Student: The target is a secreted protein from Pseudomonadota, or possibly one domain of it: MKKLIVALFIGAAAVSAHASEYGCKVLLCLANPASNGGPKGVSECVPPIDQLYHDLSKGRPFPTCDLADGNDGSSYARQVYDPYDPCPAPLQPAARGSSVVQGQKKTGGNKPEWWGGDGSYTLSGQPQVSESQSDYGNSSGARACVGKSVGSYTVGSYDSSDTVDVFDKVVWQPAQNPRAIDVFIDNTWQQRVRW

The starting minibinder is: SKILKMLLLFLKSVEKIPPWVFKLFANLLIRHIEKRAKKSKDDKERIEQLKNIKSKKFSSEEDIKKAKEILKKIAEEEN

The two are predicted to dock like this:
Amino acid sequence: MKKLIVALFIGAAAVSAHASEYGCKVLLCLANPASNGGPKGVSECVPPIDQLYHDLSKGRPFPTCDLADGNDGSSYARQVYDPYDPCPAPLQPAARGSSVVQGQKKTGGNKPEWWGGDGSYTLSGQPQVSESQSDYGNSSGARACVGKSVGSYTVGSYDSSDTVDVFDKVVWQPAQNPRAIDVFIDNTWQQRVRW
Amino acid sequence: SKILKMLLLFLKSVEKIPPWVFKLFANLLIRHIEKRAKKSKDDKERIEQLKNIKSKKFSSEEDIKKAKEILKKIAEEEN
């Protein structure tokens, strides 16, 4: 029992010291943008990033770097579970499951919306459902990032009509691997690293 | 320290470093200088240079090159 206590004490101390330096390497490497090869773009980053992904796969806590906190906690990284990148400013995500299309309202003597369908709009492409899912939830469809609402119209029959929302700008983002890490510098989101 | 070696490797081997990464480098260097036991008379000046980099808005390639060289020099001296 005494030898096990000594081994645990030594192991705890070693893990603590290694975790502090480990967390700082991880944050530095995660800050490397994709244009420079991403988190593994510098060869010295490969071992600590491989260890990070291994530890996260085992459910271990995200390591911290006390050197980078600036005494105010303003620079850090954290795990997220989100298949979509943030929408580029000033766009906002459309409501999940909404039918979205890019377009603009026609000028002049357009027919009233109750007259039918998309007749009041000039559309850029076909409506799509934002964040659609299969019945089993195995995949997520693309998400619409949208600008200003221009209006909406209905499609379908009396008992099964659907609303199509029309926006002046739509950018479609594919669903990606949802396991991700957000990097913040001076409390500002910089990038999302997918692993 | 090994973190300073890694920071130097980034500064030597990565041709384009976005300015927001320099803020991280500056924070790491400031905290390293503040936490080491042995102090130097140059520490106050170095910390001031790093704080200036941390707060600077980079608008030209020349500003970026100057910031990179300052960070590299301080990291080399600390290593």
């Amino acid at each position: 029992m005494k030898k096990l206590i000594v081994a645990l004490f030594i192991g705890a101390a070693a893990v603590s010291a290694h975790a502090s330096e480990y967390g700082c390497k991880v944050l530095l490497c995660l800050a490397n943008p994709a244009s420079n090869g991403g988190p593994k773009g510098v060869s010295e980053c490969v071992p600590p990033i491989d260890q990070l992904y291994h530890d996260l796969s085992k459910g271990r806590p995200f390591p911290t770097c006390d050197l980078a906190d600036g005494n105010d906690g303003s620079s850090y990284a954290r795990q997220v579970y989100d298949p979509y990148d943030p929408c580029p400013a000033p766009l906002q995500p459309a409501a999940r499951g909404s039918s979205v299309v890019q377009g603009q309202k026609k000028t002049g003597g357009n027919k009233p919306e109750w007259w039918g369908g998309d007749g009041s709009y000039t559309l850029s492409g076909q409506p799509q459902v934002s964040e659609s899912q299969s019945d089993y939830g195995n995949s997520s469809g693309a998400r619409a990032c949208v600008g200003k609402s221009v209006g909406s119209y209905t499609v379908g029959s009396y008992d099964s009509s659907d609303t199509v929302d029309v926006f002046d700008k739509v950018v479609w983002q594919p669903a990606q691997n949802p396991r991700a890490i957000d990097v913040f510098i001076d409390n500002t989101w910089q990038q999302r690293v997918r692993w | 320290s090994k973190i300073l070696k890694m920071l130097l490797l980034f500064l030597k081997s990565v041709e384009k470093i976005p300015p927001w990464v320099f803020k991280l480098f500056a924070n790491l260097l400031i905290r390293h200088i503040e936490k080491r036991a042995k102090k130097s008379k140059d520490d106050k000046e170095r910390i001031e240079q790093l704080k200036n980099i941390k707060s600077k808005k980079f608008s030209s390639e020349e500003d970026i090159k100057k910031a990179k060289e300052i960070l590299k020099k301080i990291a080399e001296e600390e290593n």

How does it sit?

Tutor: All structures and binding effects here are predicted, not measured. The binder's first helix lays Ile3, Met6 and Phe10 along the target surface around Lys25, Leu28 and Cys45. A loop passes target Pro33 and Asn36, and the second helix runs from target Ile185 toward Asp66 and Leu67. Each candidate is compared with the parent, the best design so far.

Student: Binder Met6 rests against target Lys25, Leu28, Cys29 and Glu44. What does glutamine do in its place?

Tutor: Predicted affinity is far lower, with no reliable pose. A polar amide probably suits this largely greasy spot poorly.

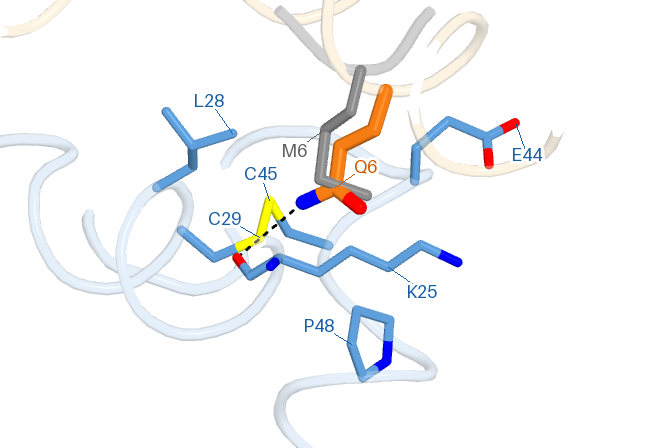
Glutamine in place of Met6 near target Leu28 and Cys29, with the old side chain gray, the new one orange and target residues blue. Only one of the repeated predictions is pictured each time, with dashes for its possible hydrogen bonds; a bond that most other predictions lack is treated as absent in the text.

Student: And arginine in place of Lys35, which forms a salt bridge with target Asp66?

Tutor: That is expected to enhance affinity, and it becomes the parent. Arginine keeps the bridge and also lies against target Asp66 and Leu67, so its broader tip likely adds useful contact.

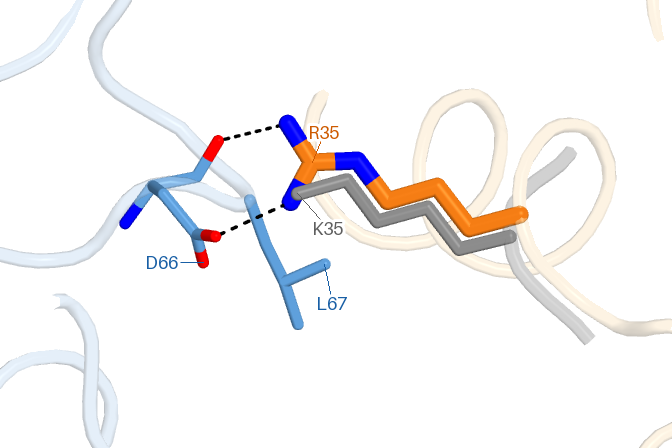
Arginine in place of Lys35, with target Asp66 and Leu67.

Student: Next come glutamates in place of Lys16 and Lys23, and glutamine in place of Arg31. Lys16's backbone hydrogen-bonds to target Asn36, Lys23 grazes target Ile185 and Asp186, and Arg31 meets target Leu67.

Tutor: The modelled interaction gets much weaker, and the binder has no dependable placement. The shift toward negative charge may sit badly near the target's aspartates, but no single substitution can be blamed.

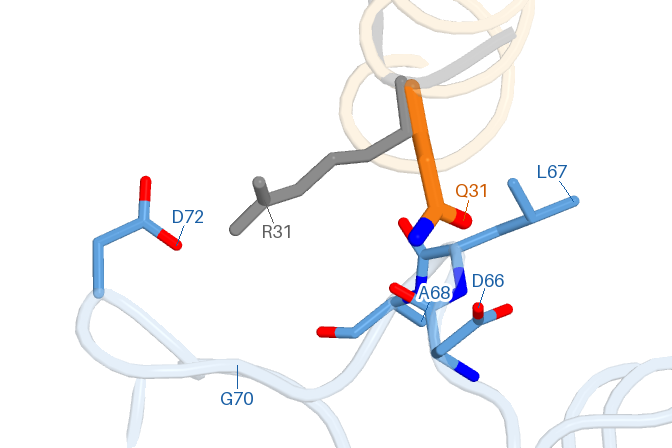
Glutamine in place of Arg31, laid onto the earlier design's pose, near target Asp66 and Leu67.

Student: What about glutamate in place of Lys2, which lies near the like-charged target Lys25?

Tutor: Predicted binding is about the same, so the parent stays. Glutamate bridges to target Lys25 but approaches target Glu21, perhaps trading one repulsion for another.

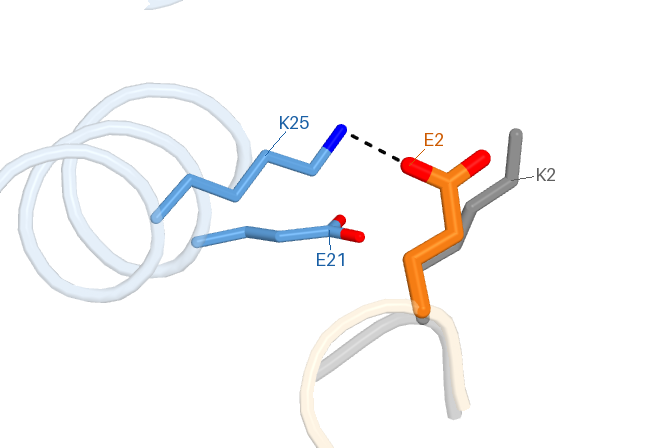
Glutamate in place of Lys2, with target Glu21 and Lys25.

Student: Suppose isoleucine goes in place of Lys23, at the fringe of target Ile185 and Asp186.

Tutor: Predicted affinity hardly moves, and lysine is kept. Isoleucine settles against target Ile185, but binder Phe25 loses target Leu28 as other contacts shift, so gains and losses may cancel.

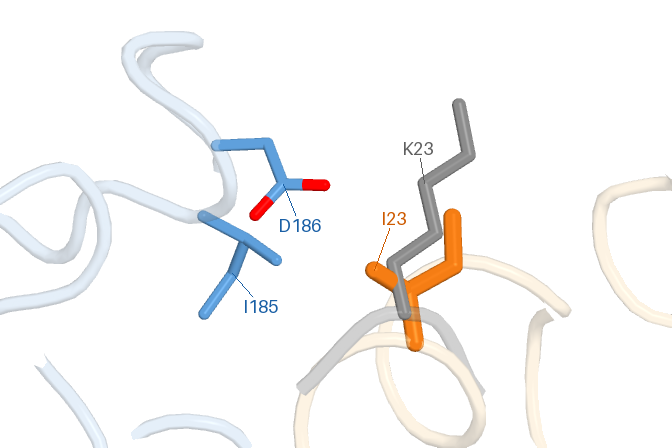
Isoleucine in place of Lys23, with target Ile185 and Asp186.

Student: Binder Leu24 touches target Leu27, Leu28 and Ile185. How does methionine fare in its place?

Tutor: It is expected to reduce affinity sharply. Methionine retains only target Leu27, and binder Phe10 loses target Cys45. Leucine's compact branch seems to fit here in a way that greasiness alone cannot replace.

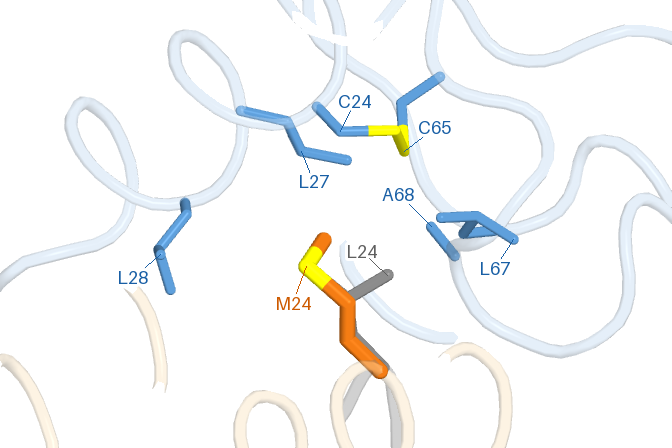
Methionine in place of Leu24, with the old binder laid onto the new pose, near target Leu27 and Leu28.

Student: And tyrosine in place of Trp20, which contacts target Ala31, Ile185, Gln190 and Gln191?

Tutor: Predicted binding is stronger, and tyrosine is carried forward. It stays against target Gln190 and hydrogen-bonds to the backbone of target Ala31, which plausibly outweighs the smaller ring's lost contact.

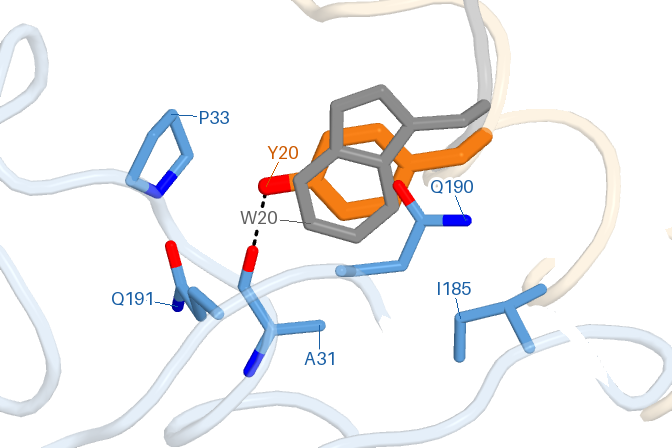
Tyrosine in place of Trp20, with target Ala31, Ile185 and Gln190.

Student: Now take phenylalanine in place of Lys2, leucine in place of Phe10 and arginine in place of Lys23. Both lysines only skim the target, while Phe10 meets target Leu28, Asn32, Val42 and Cys45.

Tutor: Predicted affinity is lower. Phe2 gains contact around target Cys24 and Arg23 bridges to target Asp186, but Leu10 and binder Met6 lose target Leu28, and Leu10 misses target Cys45. Thinner central packing may be the cost, though the substitutions cannot be separated.

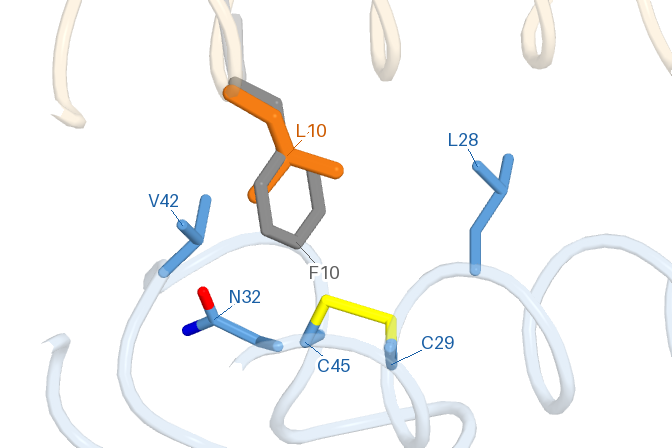
Leucine in place of Phe10, with target Leu28, Val42 and Cys45.

Student: What of valine in place of Leu7, phenylalanine in place of Tyr20 and lysine in place of Arg31? Leu7 brushes target Leu28, Tyr20 bonds to target Ala31, and Arg31 touches target Leu67 and Gly70 and hydrogen-bonds to target Asn71.

Tutor: Predicted binding is much weaker. Val7 still brushes target Leu28 and the other replacements still make contact, but the hydrogen bonds to target Ala31 and Asn71 vanish. Either loss could contribute.

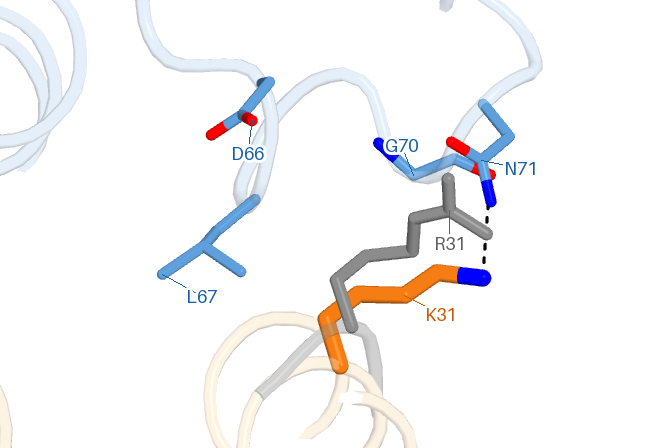
Lysine in place of Arg31, with target Leu67, Gly70 and Asn71.

Student: Another candidate has asparagine in place of Pro18, which leans on target Pro33. It also restores tryptophan in place of Tyr20 and lysine in place of Arg35, the partners of target Ala31 and Asp66.

Tutor: The modelled interaction gets far weaker. Asn18 hydrogen-bonds to target Gln190 instead of meeting Pro33, the Ala31 bond goes, and Lys35 makes no salt bridge. Undoing two earlier gains probably matters, and losing proline may loosen the loop.

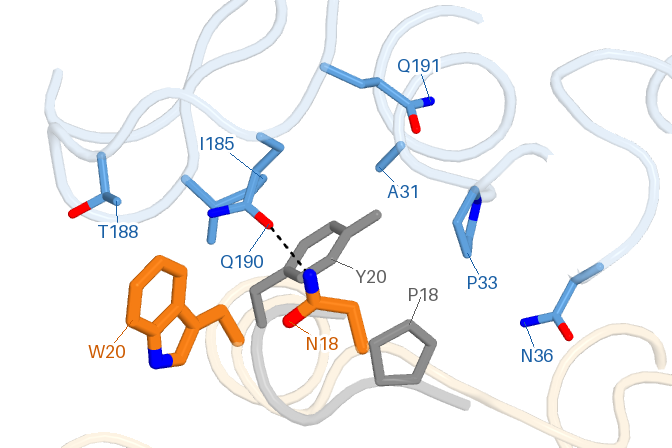
Tryptophan in place of Tyr20 and asparagine in place of Pro18, with target Ala31, Pro33 and Gln190.

Student: How about leucine in place of Ile17, which grazes target Asn36, and methionine in place of binder Leu28, which touches target Leu67 and Ala68?

Tutor: The pair is expected to enhance affinity, making a new parent. Leu17 remains peripheral and Met28 keeps target Leu67, while binder Leu7 gains target Leu28 and Tyr20 gains target Ile185. The binder may seat better overall, but neither substitution earns the credit alone.

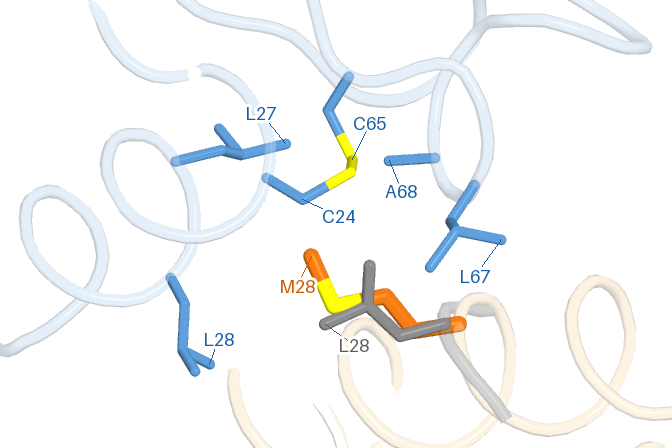
Methionine in place of binder Leu28, with target Leu67 and Ala68.

Student: Consider glutamates in place of Lys2 and Leu24, with tyrosine in place of Phe10. Lys2 touches target Glu21, and both Leu24 and Phe10 flank target Leu28.

Tutor: Predicted affinity is much lower. Glu2 bridges to target Lys25, and Tyr10 bonds to the backbone of target Asn32 but loses Cys45. Glu24 loses target Leu28 and puts a charge among hydrophobic side chains. That is a likely suspect, since Glu2 alone was neutral, but tyrosine may share the blame.

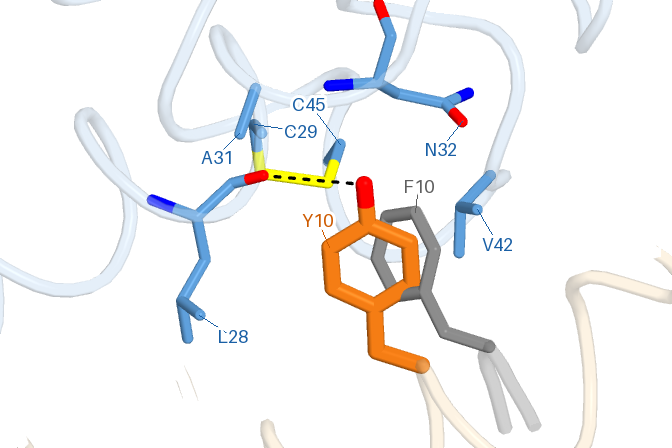
Tyrosine in place of Phe10, with target Leu28, Asn32 and Cys45.

Student: What follows from leucine in place of Ile3, methionine in place of Phe25 and glutamine in place of Asn27? Ile3 contacts target Cys24 and Lys25, Phe25 contacts target Leu28, and Asn27 hardly reaches target Leu67 and Ala68.

Tutor: The modelled interaction gets stronger, and all three join the parent. Leu3 adds target Glu21, Met25 holds target Leu28, Gln27 reaches target Ala68 and Gly70, and binder Met6 gains target Cys45. Together they probably fill out the interface.

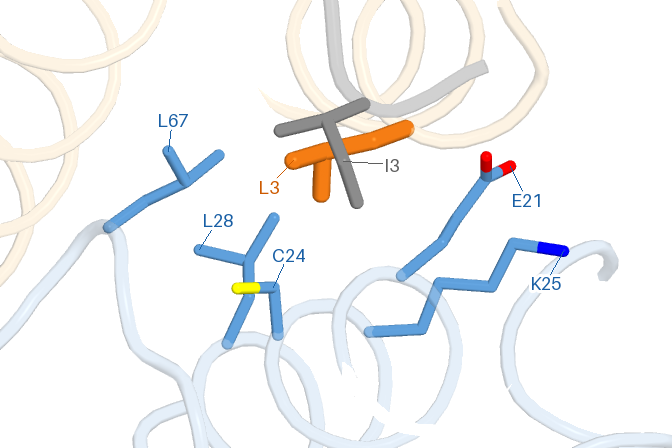
Leucine in place of Ile3, with target Glu21, Cys24 and Lys25.

Student: And lysine in place of Ser13, which has no lasting target contact, plus leucine in place of Met28, now against target Cys24, Leu27 and Leu67?

Tutor: Predicted binding is essentially unchanged, so neither is kept. Lys13 only skims target Ser43 and Glu44, and the leucine meets target Leu67 and Ala68. Binder position 28 appears to accept either hydrophobic residue.

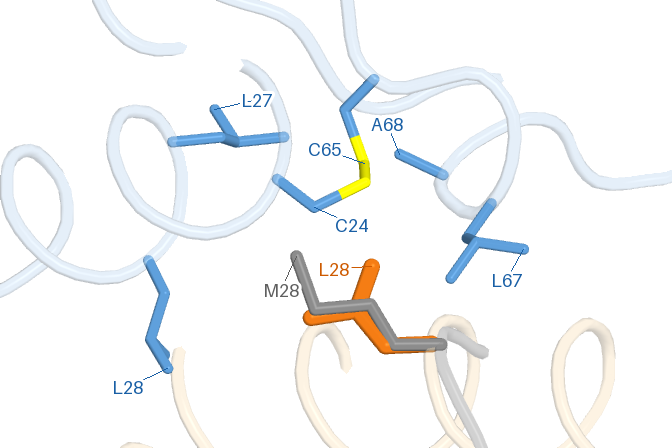
Leucine in place of Met28, with target Cys24, Leu27, Leu67 and Ala68.

Student: What does phenylalanine do in place of Leu24, amid target Leu27, Leu28 and Ile185?

Tutor: It is expected to reduce affinity. The ring keeps those partners and adds target Ala68 and Ser75, but binder Gln27 loses target Ala68 and Met28 loses target Cys24. Its bulk may crowd its neighbors.

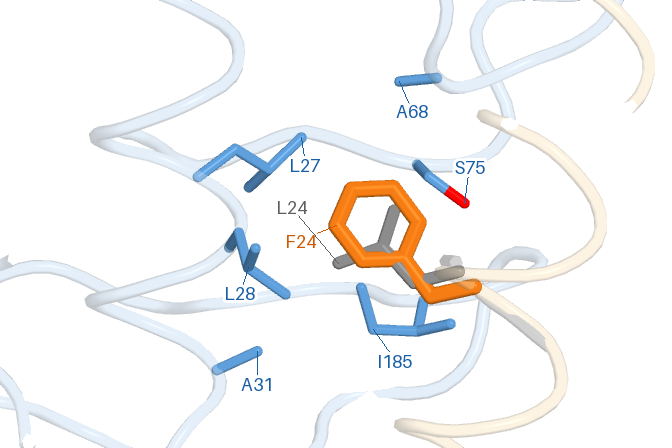
Phenylalanine in place of Leu24, with target Leu27, Ala68, Ser75 and Ile185.

Student: Which design comes out best overall?

Tutor: The one carrying Leu3, Leu17, Tyr20, Met25, Gln27, Met28 and Arg35. Its predicted affinity is far higher than the starting design's, and its interface is confidently modelled: SKLLKMLLLFLKSVEKLPPYVFKLMAQMLIRHIERRAKKSKDDKERIEQLKNIKSKKFSSEEDIKKAKEILKKIAEEEN

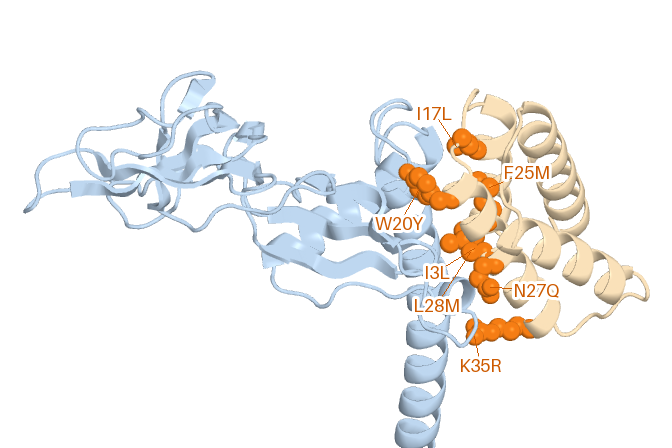
The final complex, with the target pale blue, the binder pale orange and side chains that differ from the start as orange spheres.

Student: So what does this target want from a binder?

Tutor: The predictions favor hydrophobic side chains around target Leu28: methionine at binder position 6, leucine at 24 and, less certainly, phenylalanine at 10. Beyond that center, they favor Tyr20 bonding to target Ala31's backbone and Arg35 against target Leu67, although its salt bridge is absent from the final model. Arg31 and Pro18 look worth keeping, but were only replaced in combinations. Binder positions 2, 23 and 28 seem more tolerant. The predictions argue against polar or charged residues in the greasy center, and against a longer or bulkier side chain at 24, even one that touches more of the target.